Biochemist: This site on a bacterial BrnT family toxin mixes acidic side chains with aromatic and aliphatic ones, so a binder has to satisfy charged groups while covering greasy surface. Our binder is a nanobody, numbered sequentially along its chain, as is the target.

The target is: MRIRWHEPKRQQVLSQRQIDVAQLDELFELPYIEDQRNDDPEQYRVIGFAGGRLVSFIIEYREDQFGDFVWVVTAWHATLQEQRAYEREVY

The starting nanobody is: QLQLVESGGGLVQAGGSMRLSCAASGSILVFPMGWHRQAPGKQRELVAAITGGFTEYDDSVKGRFTISRDNTKNTVYLQMNSLKVEDTAVYYCARRRPGTREYGYWGQGTQVTVSS

Here is the predicted structure of the unmutated complex.
Amino acid sequence: MRIRWHEPKRQQVLSQRQIDVAQLDELFELPYIEDQRNDDPEQYRVIGFAGGRLVSFIIEYREDQFGDFVWVVTAWHATLQEQRAYEREVY
Amino acid sequence: QLQLVESGGGLVQAGGSMRLSCAASGSILVFPMGWHRQAPGKQRELVAAITGGFTEYDDSVKGRFTISRDNTKNTVYLQMNSLKVEDTAVYYCARRRPGTREYGYWGQGTQVTVSS
Repeated sequence: MRIRWHEPKRQQVLSQRQIDVAQLDELFELPYIEDQRNDDPEQYRVIGFAGGRLVSFIIEYREDQFGDFVWVVTAWHATLQEQRAYEREVY
Repeated sequence: QLQLVESGGGLVQAGGSMRLSCAASGSILVFPMGWHRQAPGKQRELVAAITGGFTEYDDSVKGRFTISRDNTKNTVYLQMNSLKVEDTAVYYCARRRPGTREYGYWGQGTQVTVSS
């Protein structure tokens, strides 16, 4: 699975929130939920475990000359509402 | 290896109801699931999708079809009410590939025929 990001944004999120957006691949291997956040640009929120914590990512599904990849926009620790949504659907 | 098996299709009169089932041999909890249909001479189209309790519906079925999941039976359902002749199609259950919007794991399909 190809996952890409803007490196300055990755460093910002890591320093401010202690979340490494590169860990999104862990999320896709565990239970997660997804909904569409925005139509233009088309962005999705995925909520699942990465780095041992429940995290929300904003992503885009993109394509380049080598095929499909996921672009990570940002991430934050799941809010209380997001945690409740995850628990209701996964547990 | 994931195997998906649809059941519950058949012949029904317009205005009637039917429930399709999609039983999985492997876990479906971790990935978005969807029901697609393909009418004769048409392209396969997504009719309903479910991801962690969030659902999406094609406009042509919104309010009439309901997708649901029973995690204890590892099964996804499609409840179809107020059926129309134009709902006649082969219905496929599918799982999305991780990290894409593409469906990559397909069942064999079940025929739904709506007669007037």

Structural biologist: Every structure and every effect on binding here is computed, and none is measured. Initially, the binder's CDR1 loop lies against target Pro31 and Tyr32, and CDR2 against the strand from Ile33 to Asp35. From CDR3, Arg96 and Arg101 form salt bridges with target Glu34.

Biochemist: Where does the mutant with Gly99 to Ala, in CDR3, stand relative to the start?

Structural biologist: Behind it in predicted binding. Gly99 only grazes target Met1, Phe28, Tyr61 and Val70, and the mutant cannot be placed reliably. There may be little room for a side chain, or the loop may need glycine's flexibility. The start remains our working design.

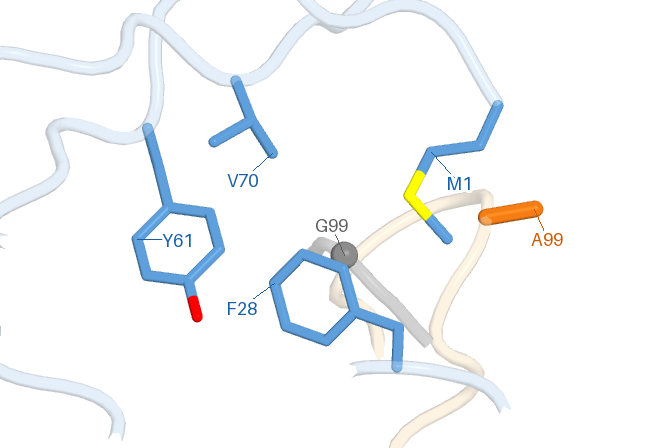
Gly99 to Ala, laid onto the earlier pose, with the old residue gray, the new one orange, and target Met1, Phe28, Tyr61 and Val70 blue. In every panel, a dashed line is a polar contact in that particular model; some don't hold up in repeat predictions, and the text doesn't count them.

Biochemist: Would Gly99 to Met tighten or loosen the grip on the target?

Structural biologist: Loosen it, the prediction says. Methionine could in principle reach those hydrophobic neighbours, but again no dependable binding mode emerges. Since short and long side chains both lose, I infer that glycine itself matters, and it stays.

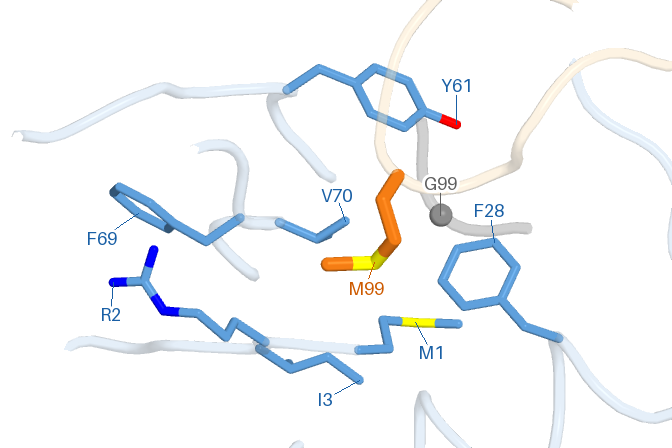
Gly99 to Met, laid onto the earlier pose, near target Met1, Phe28, Tyr61 and Val70.

Biochemist: Is binding lower or higher after Thr51 to Ser together with Gly53 to Pro, in CDR2?

Structural biologist: Higher, as modelled, and this becomes the working design. Thr51 rests against target Ile33 and Glu34, whereas serine touches Glu34 and hydrogen-bonds to its backbone. Gly53 merely brushes target Glu89, while proline meets Ala85 in a helix. This mutant alone cannot divide the credit.

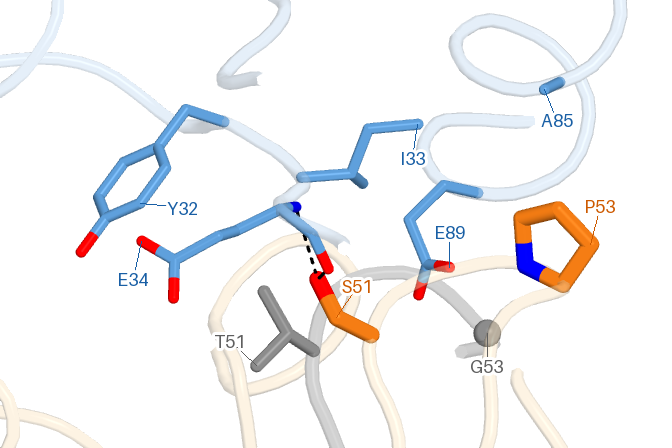
Thr51 to Ser and Gly53 to Pro, with target Ile33, Glu34, Ala85 and Glu89.

Biochemist: What would you anticipate from Arg101 to Ala, in CDR3?

Structural biologist: A steep decline in predicted binding. Arginine pairs its charge with target Glu34 and lies against Tyr44 and Tyr61. Alanine has neither the charge nor the reach, which probably explains the loss, although the mutant's placement is uncertain.

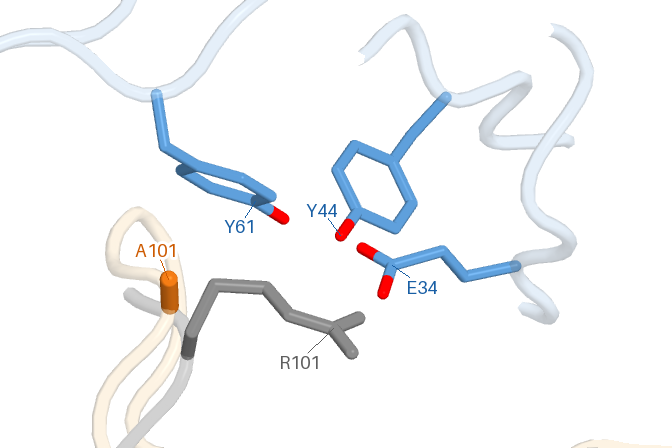
Arg101 to Ala, with target Glu34, Tyr44 and Tyr61.

Biochemist: Where does Thr100 to Trp plus Arg101 to Tyr stand against the working design?

Structural biologist: Far behind, computationally. Binder Thr100 only skims target Tyr61. Aromatic rings might seem to suit the target's tyrosines, but the salt bridge from Arg101 is forfeited and no convincing complex results. The tryptophan's own effect cannot be separated out.

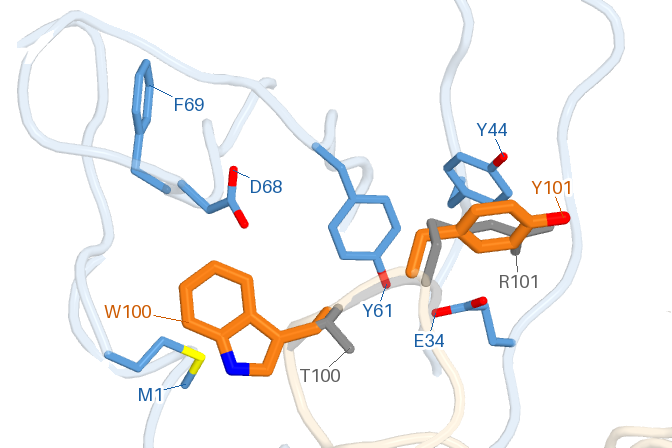
Thr100 to Trp and Arg101 to Tyr, with target Glu34, Tyr44 and Tyr61.

Biochemist: Would Pro32 to Asn, in CDR1, tighten or loosen the grip?

Structural biologist: Tighten it greatly, by prediction, so it joins the working design. Proline simply leans on target Tyr32. Asparagine hydrogen-bonds to that residue's backbone, and its own backbone bonds to target Glu89. Proline has no hydrogen to donate, so polar pairing plausibly helps. Meanwhile, binder Val30 leaves target Pro31 and Val90, and framework Arg69 trades its salt bridge with Glu89 for a bond to that residue's backbone.

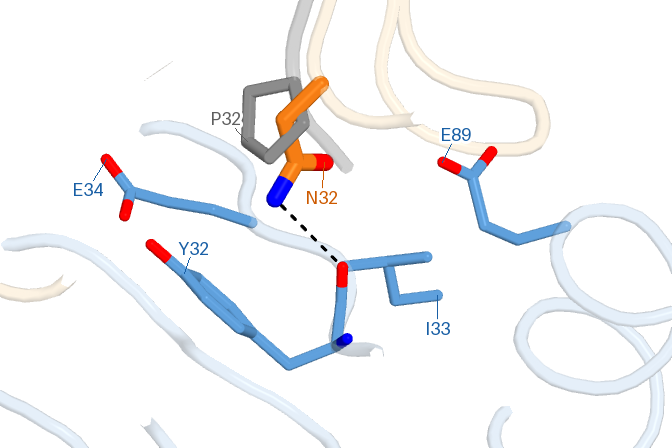
Pro32 to Asn, with target Tyr32, Ile33, Glu34 and Glu89.

Biochemist: Is binding lower or higher after the neighbouring replacement, Phe31 to Leu?

Structural biologist: Higher in the prediction, and it is carried forward. Leucine keeps phenylalanine's contacts with target Pro31, Tyr32 and Glu89 and adds Ile33. Binder Asn32 settles against Tyr32, and Pro53 shifts from target Ala85 to Ile33 and Glu89. The smaller hydrophobic side chain may let both loops fit more snugly.

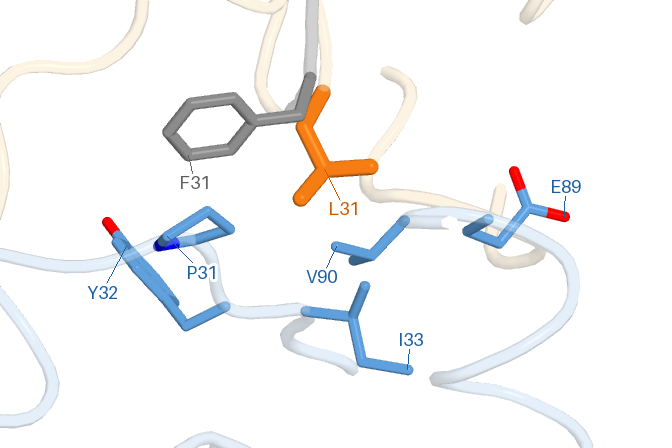
Phe31 to Leu, with target Pro31, Tyr32, Ile33 and Glu89.

Biochemist: What would you expect from Glu56 to Asn, in CDR2?

Structural biologist: Essentially no change in computed binding, so Glu56 stays. Either residue scarcely reaches target Gln36. Binder Arg96 loses its hydrogen bond to target Tyr61, and Arg101 its links to Glu34 and Tyr44, so the contacts don't explain the level result.

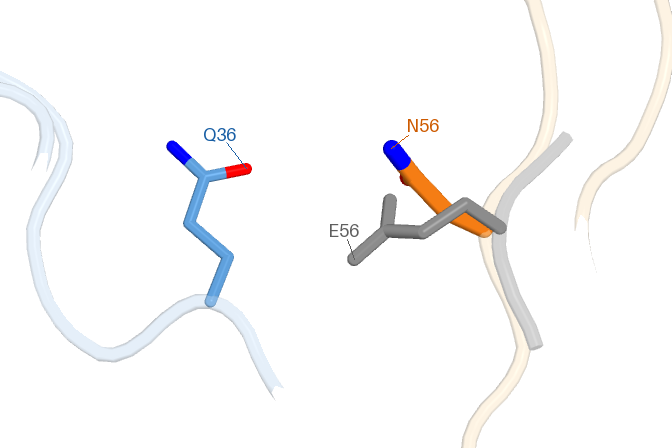
Glu56 to Asn, with target Gln36.

Biochemist: Where does reverting binder Pro53 to Gly leave us?

Structural biologist: Behind the working design, as predicted. Proline's contact with target Ile33 and Glu89 dwindles to a faint touch on Glu89, and binder Phe54 parts from target Glu34. This isolates a benefit from proline, perhaps through both its nonpolar ring and its stiffening of the loop.

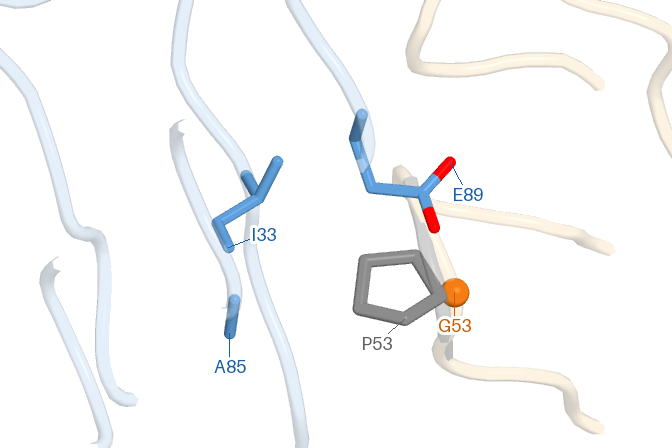
Pro53 to Gly, with target Ile33, Ala85 and Glu89.

Biochemist: Does Phe54 to His, in CDR2, tighten or loosen the hold?

Structural biologist: It loosens the modelled hold sharply. Phenylalanine spans target Ile33, Glu34 and Asp35, while histidine retains only Asp35. Binder Ser51 also loses Glu34, and Pro53 loses Ile33. A smaller, more polar ring seems unable to keep this loop seated along the strand.

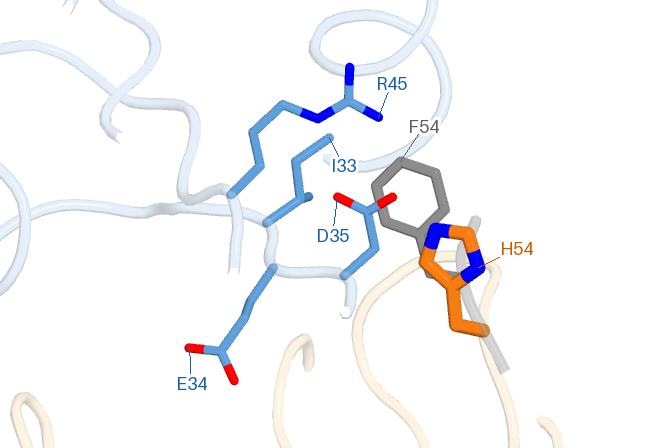
Phe54 to His, with target Ile33, Glu34, Asp35 and Arg45.

Biochemist: Is binding lower or higher with binder Ser51 to Arg and Arg101 to Val?

Structural biologist: Much lower, by prediction, with no trustworthy arrangement of the complex. Valine cannot reproduce Arg101's salt bridge to target Glu34, and arginine may be too bulky where serine meets that residue's backbone. Either replacement, or both, could be responsible.

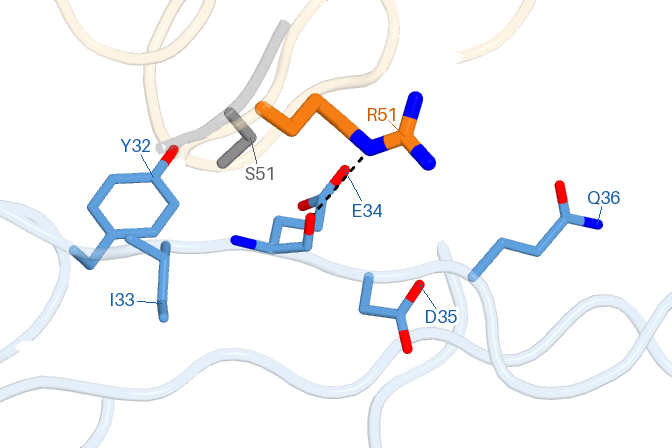
Ser51 to Arg, with target Tyr32 through Gln36.

Biochemist: What would you anticipate from binder Asn32 to Arg with Ser51 to Thr?

Structural biologist: A large computed decline. The original residues hydrogen-bond to the target backbone at Tyr32 and Glu34, respectively. Larger side chains might crowd that close approach, but the mutant's geometry is too uncertain to say, and neither replacement can be singled out.

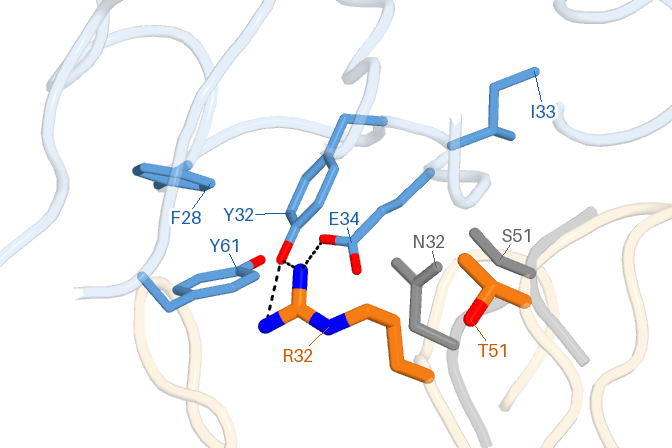
Asn32 to Arg and Ser51 to Thr, with target Tyr32, Ile33 and Glu34.

Biochemist: How does binder Phe54 to Leu compare with the working design?

Structural biologist: It is predicted to fall far behind. Leucine loses target Ile33 and hardly reaches Glu34 and Asp35. Binder Leu31 also leaves target Glu89, and Arg69 loses its bond to that residue's backbone. Taken with histidine, this suggests that the position needs a broad nonpolar ring.

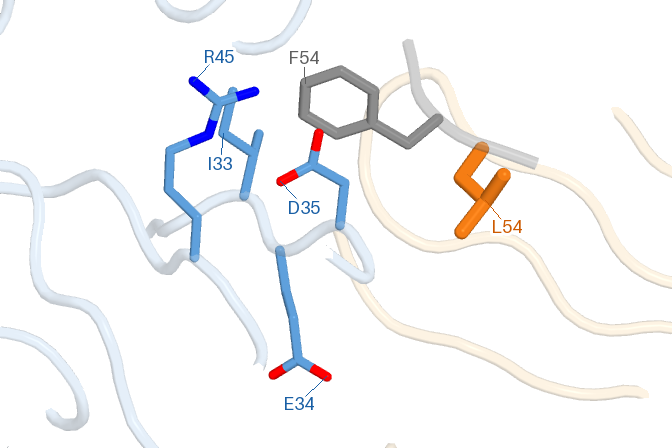
Phe54 to Leu, with target Ile33, Glu34, Asp35 and Arg45.

Biochemist: Would binder Asn32 to Ile tighten or loosen the grip?

Structural biologist: Loosen it, as modelled. Isoleucine still touches target Tyr32, but its side chain cannot hydrogen-bond to the backbone. Binder Leu31 loses target Pro31 and Glu89, and Pro53 swaps Ile33 for Ala85. New contacts, from binder Val30 to target Pro31 and from the Gly99 backbone to target Tyr32, apparently don't compensate.

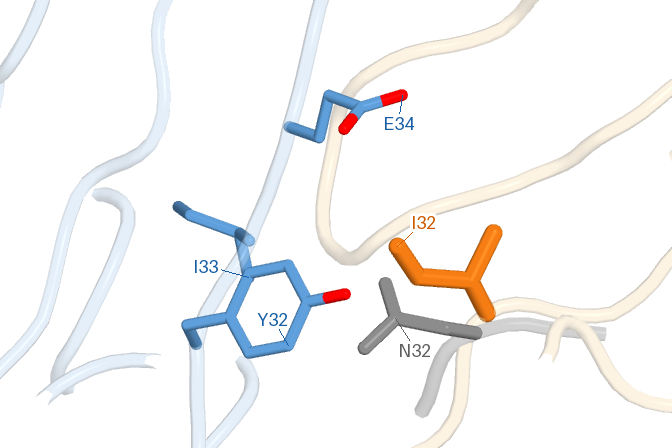
Asn32 to Ile, with target Tyr32, Ile33 and Glu34.

Biochemist: Is binding lower or higher after reverting binder Asn32 to Pro?

Structural biologist: Far lower in the prediction. Contact with target Tyr32 survives, but the hydrogen bond goes again. Binder Val30 regains target Pro31 and Val90, while Leu31 and Arg69 lose contacts with Glu89. Both nonpolar replacements point to the value of asparagine's amide.

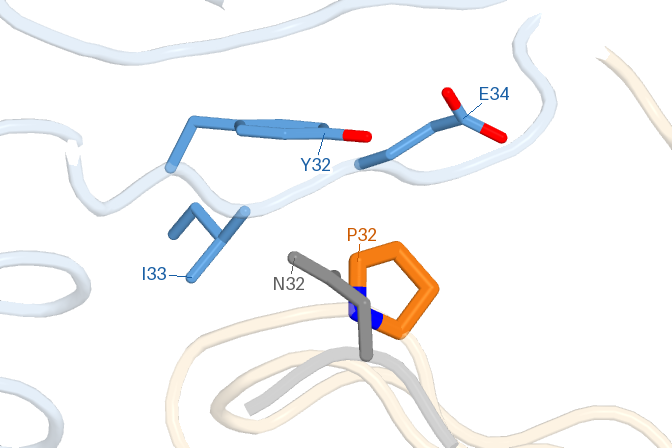
Asn32 to Pro, with target Tyr32, Ile33 and Glu34.

Biochemist: What outcome would you expect from binder Ser51 to Asp?

Structural biologist: Essentially no predicted change, so serine stays. Aspartate still touches target Glu34, but loses the backbone hydrogen bond and brings like charges together. Binder Arg96 also loses its bond to target Tyr61. The contacts don't account for this tolerance, which suggests that serine's hydrogen bond is dispensable.

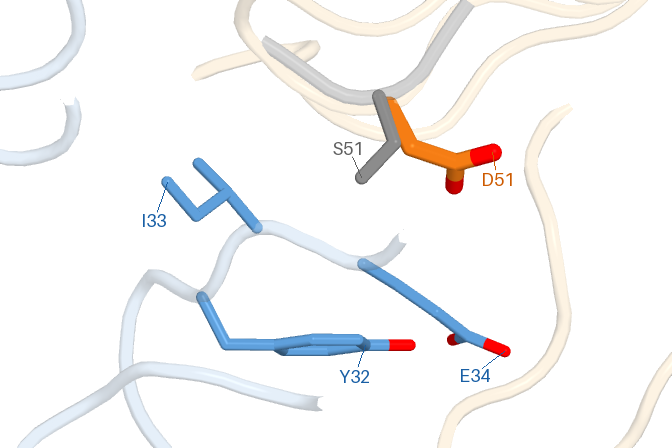
Ser51 to Asp, with target Tyr32, Ile33 and Glu34.

Biochemist: Where does binder Ser51 to Thr stand on its own?

Structural biologist: Far behind in computed binding. Threonine keeps both the contact and the backbone hydrogen bond with target Glu34, and binder Arg101 even gains a bond to target Tyr44, so the contacts offer no explanation. Since serine and aspartate both fit, branching at the beta carbon may be the difficulty.

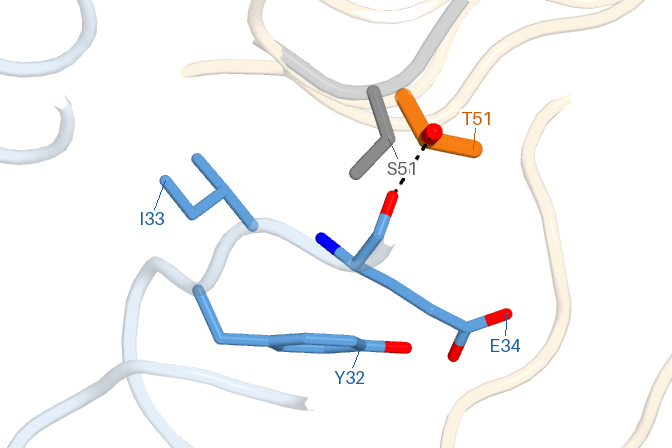
Ser51 to Thr, with target Tyr32, Ile33 and Glu34.

Biochemist: Would Leu31 to Gly in CDR1, with Gly52 to Tyr in CDR2, tighten or loosen the grip?

Structural biologist: Loosen it severely, by prediction, leaving the binder without a clear placement. Glycine removes the side chain that meets target Pro31, Tyr32, Ile33 and Glu89. Tyrosine adds bulk where Gly52 just skirts Ile33 and Glu89. Lost contact and crowding are both plausible causes.

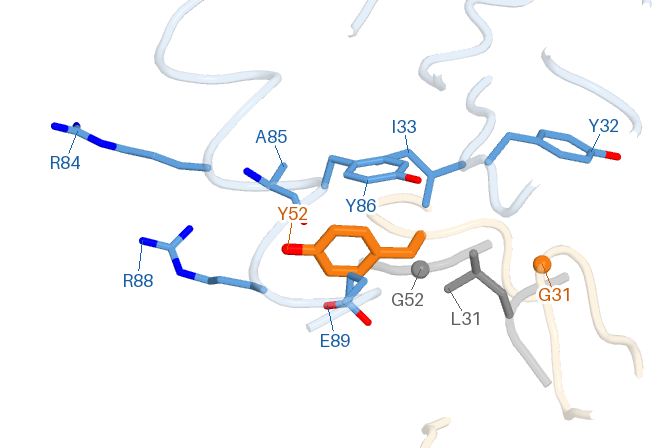
Leu31 to Gly and Gly52 to Tyr, laid onto the earlier pose, near target Tyr32, Ile33, Ala85 and Glu89.

Biochemist: Which design comes out best overall?

Structural biologist: The one carrying Phe31 to Leu, Pro32 to Asn, Thr51 to Ser and Gly53 to Pro. It is predicted to bind far better than the start, with a confidently modelled interface.

Its sequence is: QLQLVESGGGLVQAGGSMRLSCAASGSILVLNMGWHRQAPGKQRELVAAISGPFTEYDDSVKGRFTISRDNTKNTVYLQMNSLKVEDTAVYYCARRRPGTREYGYWGQGTQVTVSS

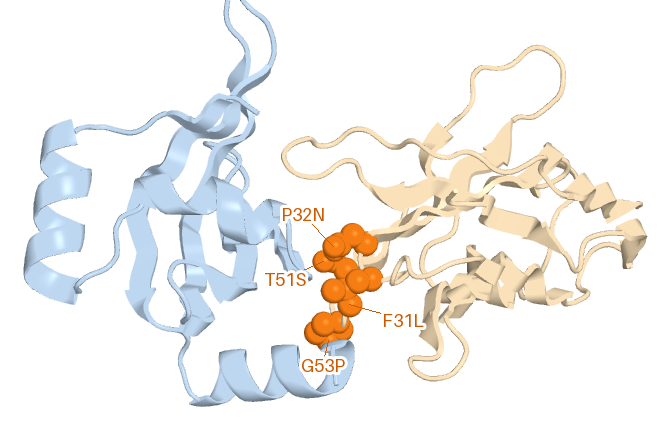
The whole final complex, with the target pale blue, the binder pale orange and side chains that differ from the start as orange spheres.

Biochemist: So what does this target want from a binder?

Structural biologist: The predictions favor a close fit along target Pro31 to Asp35. In CDR1, that means leucine over phenylalanine at 31, and an asparagine at 32 that bonds to the target backbone. In CDR2, they favor a small residue without beta branching at 51, proline at 53 against target Ile33 and Glu89, and phenylalanine at 54 across the strand.

In CDR3, the favored design keeps Arg96 and Arg101 paired with target Glu34, and glycine at 99. Binder Pro98 meets target Phe28, while framework Arg69 and Asn71 engage target Glu89 and Arg88, respectively, although no replacement tests these or Arg96. Binder Glu102 remains near target Asp68, a possible repulsion that is also untested.

The predictions argue against alanine or methionine at binder position 99, giving up Arg101, isoleucine or proline at 32, threonine at 51, glycine at 53, and histidine or leucine at 54. Even a replacement as conservative as serine to threonine can carry a large predicted cost at this site.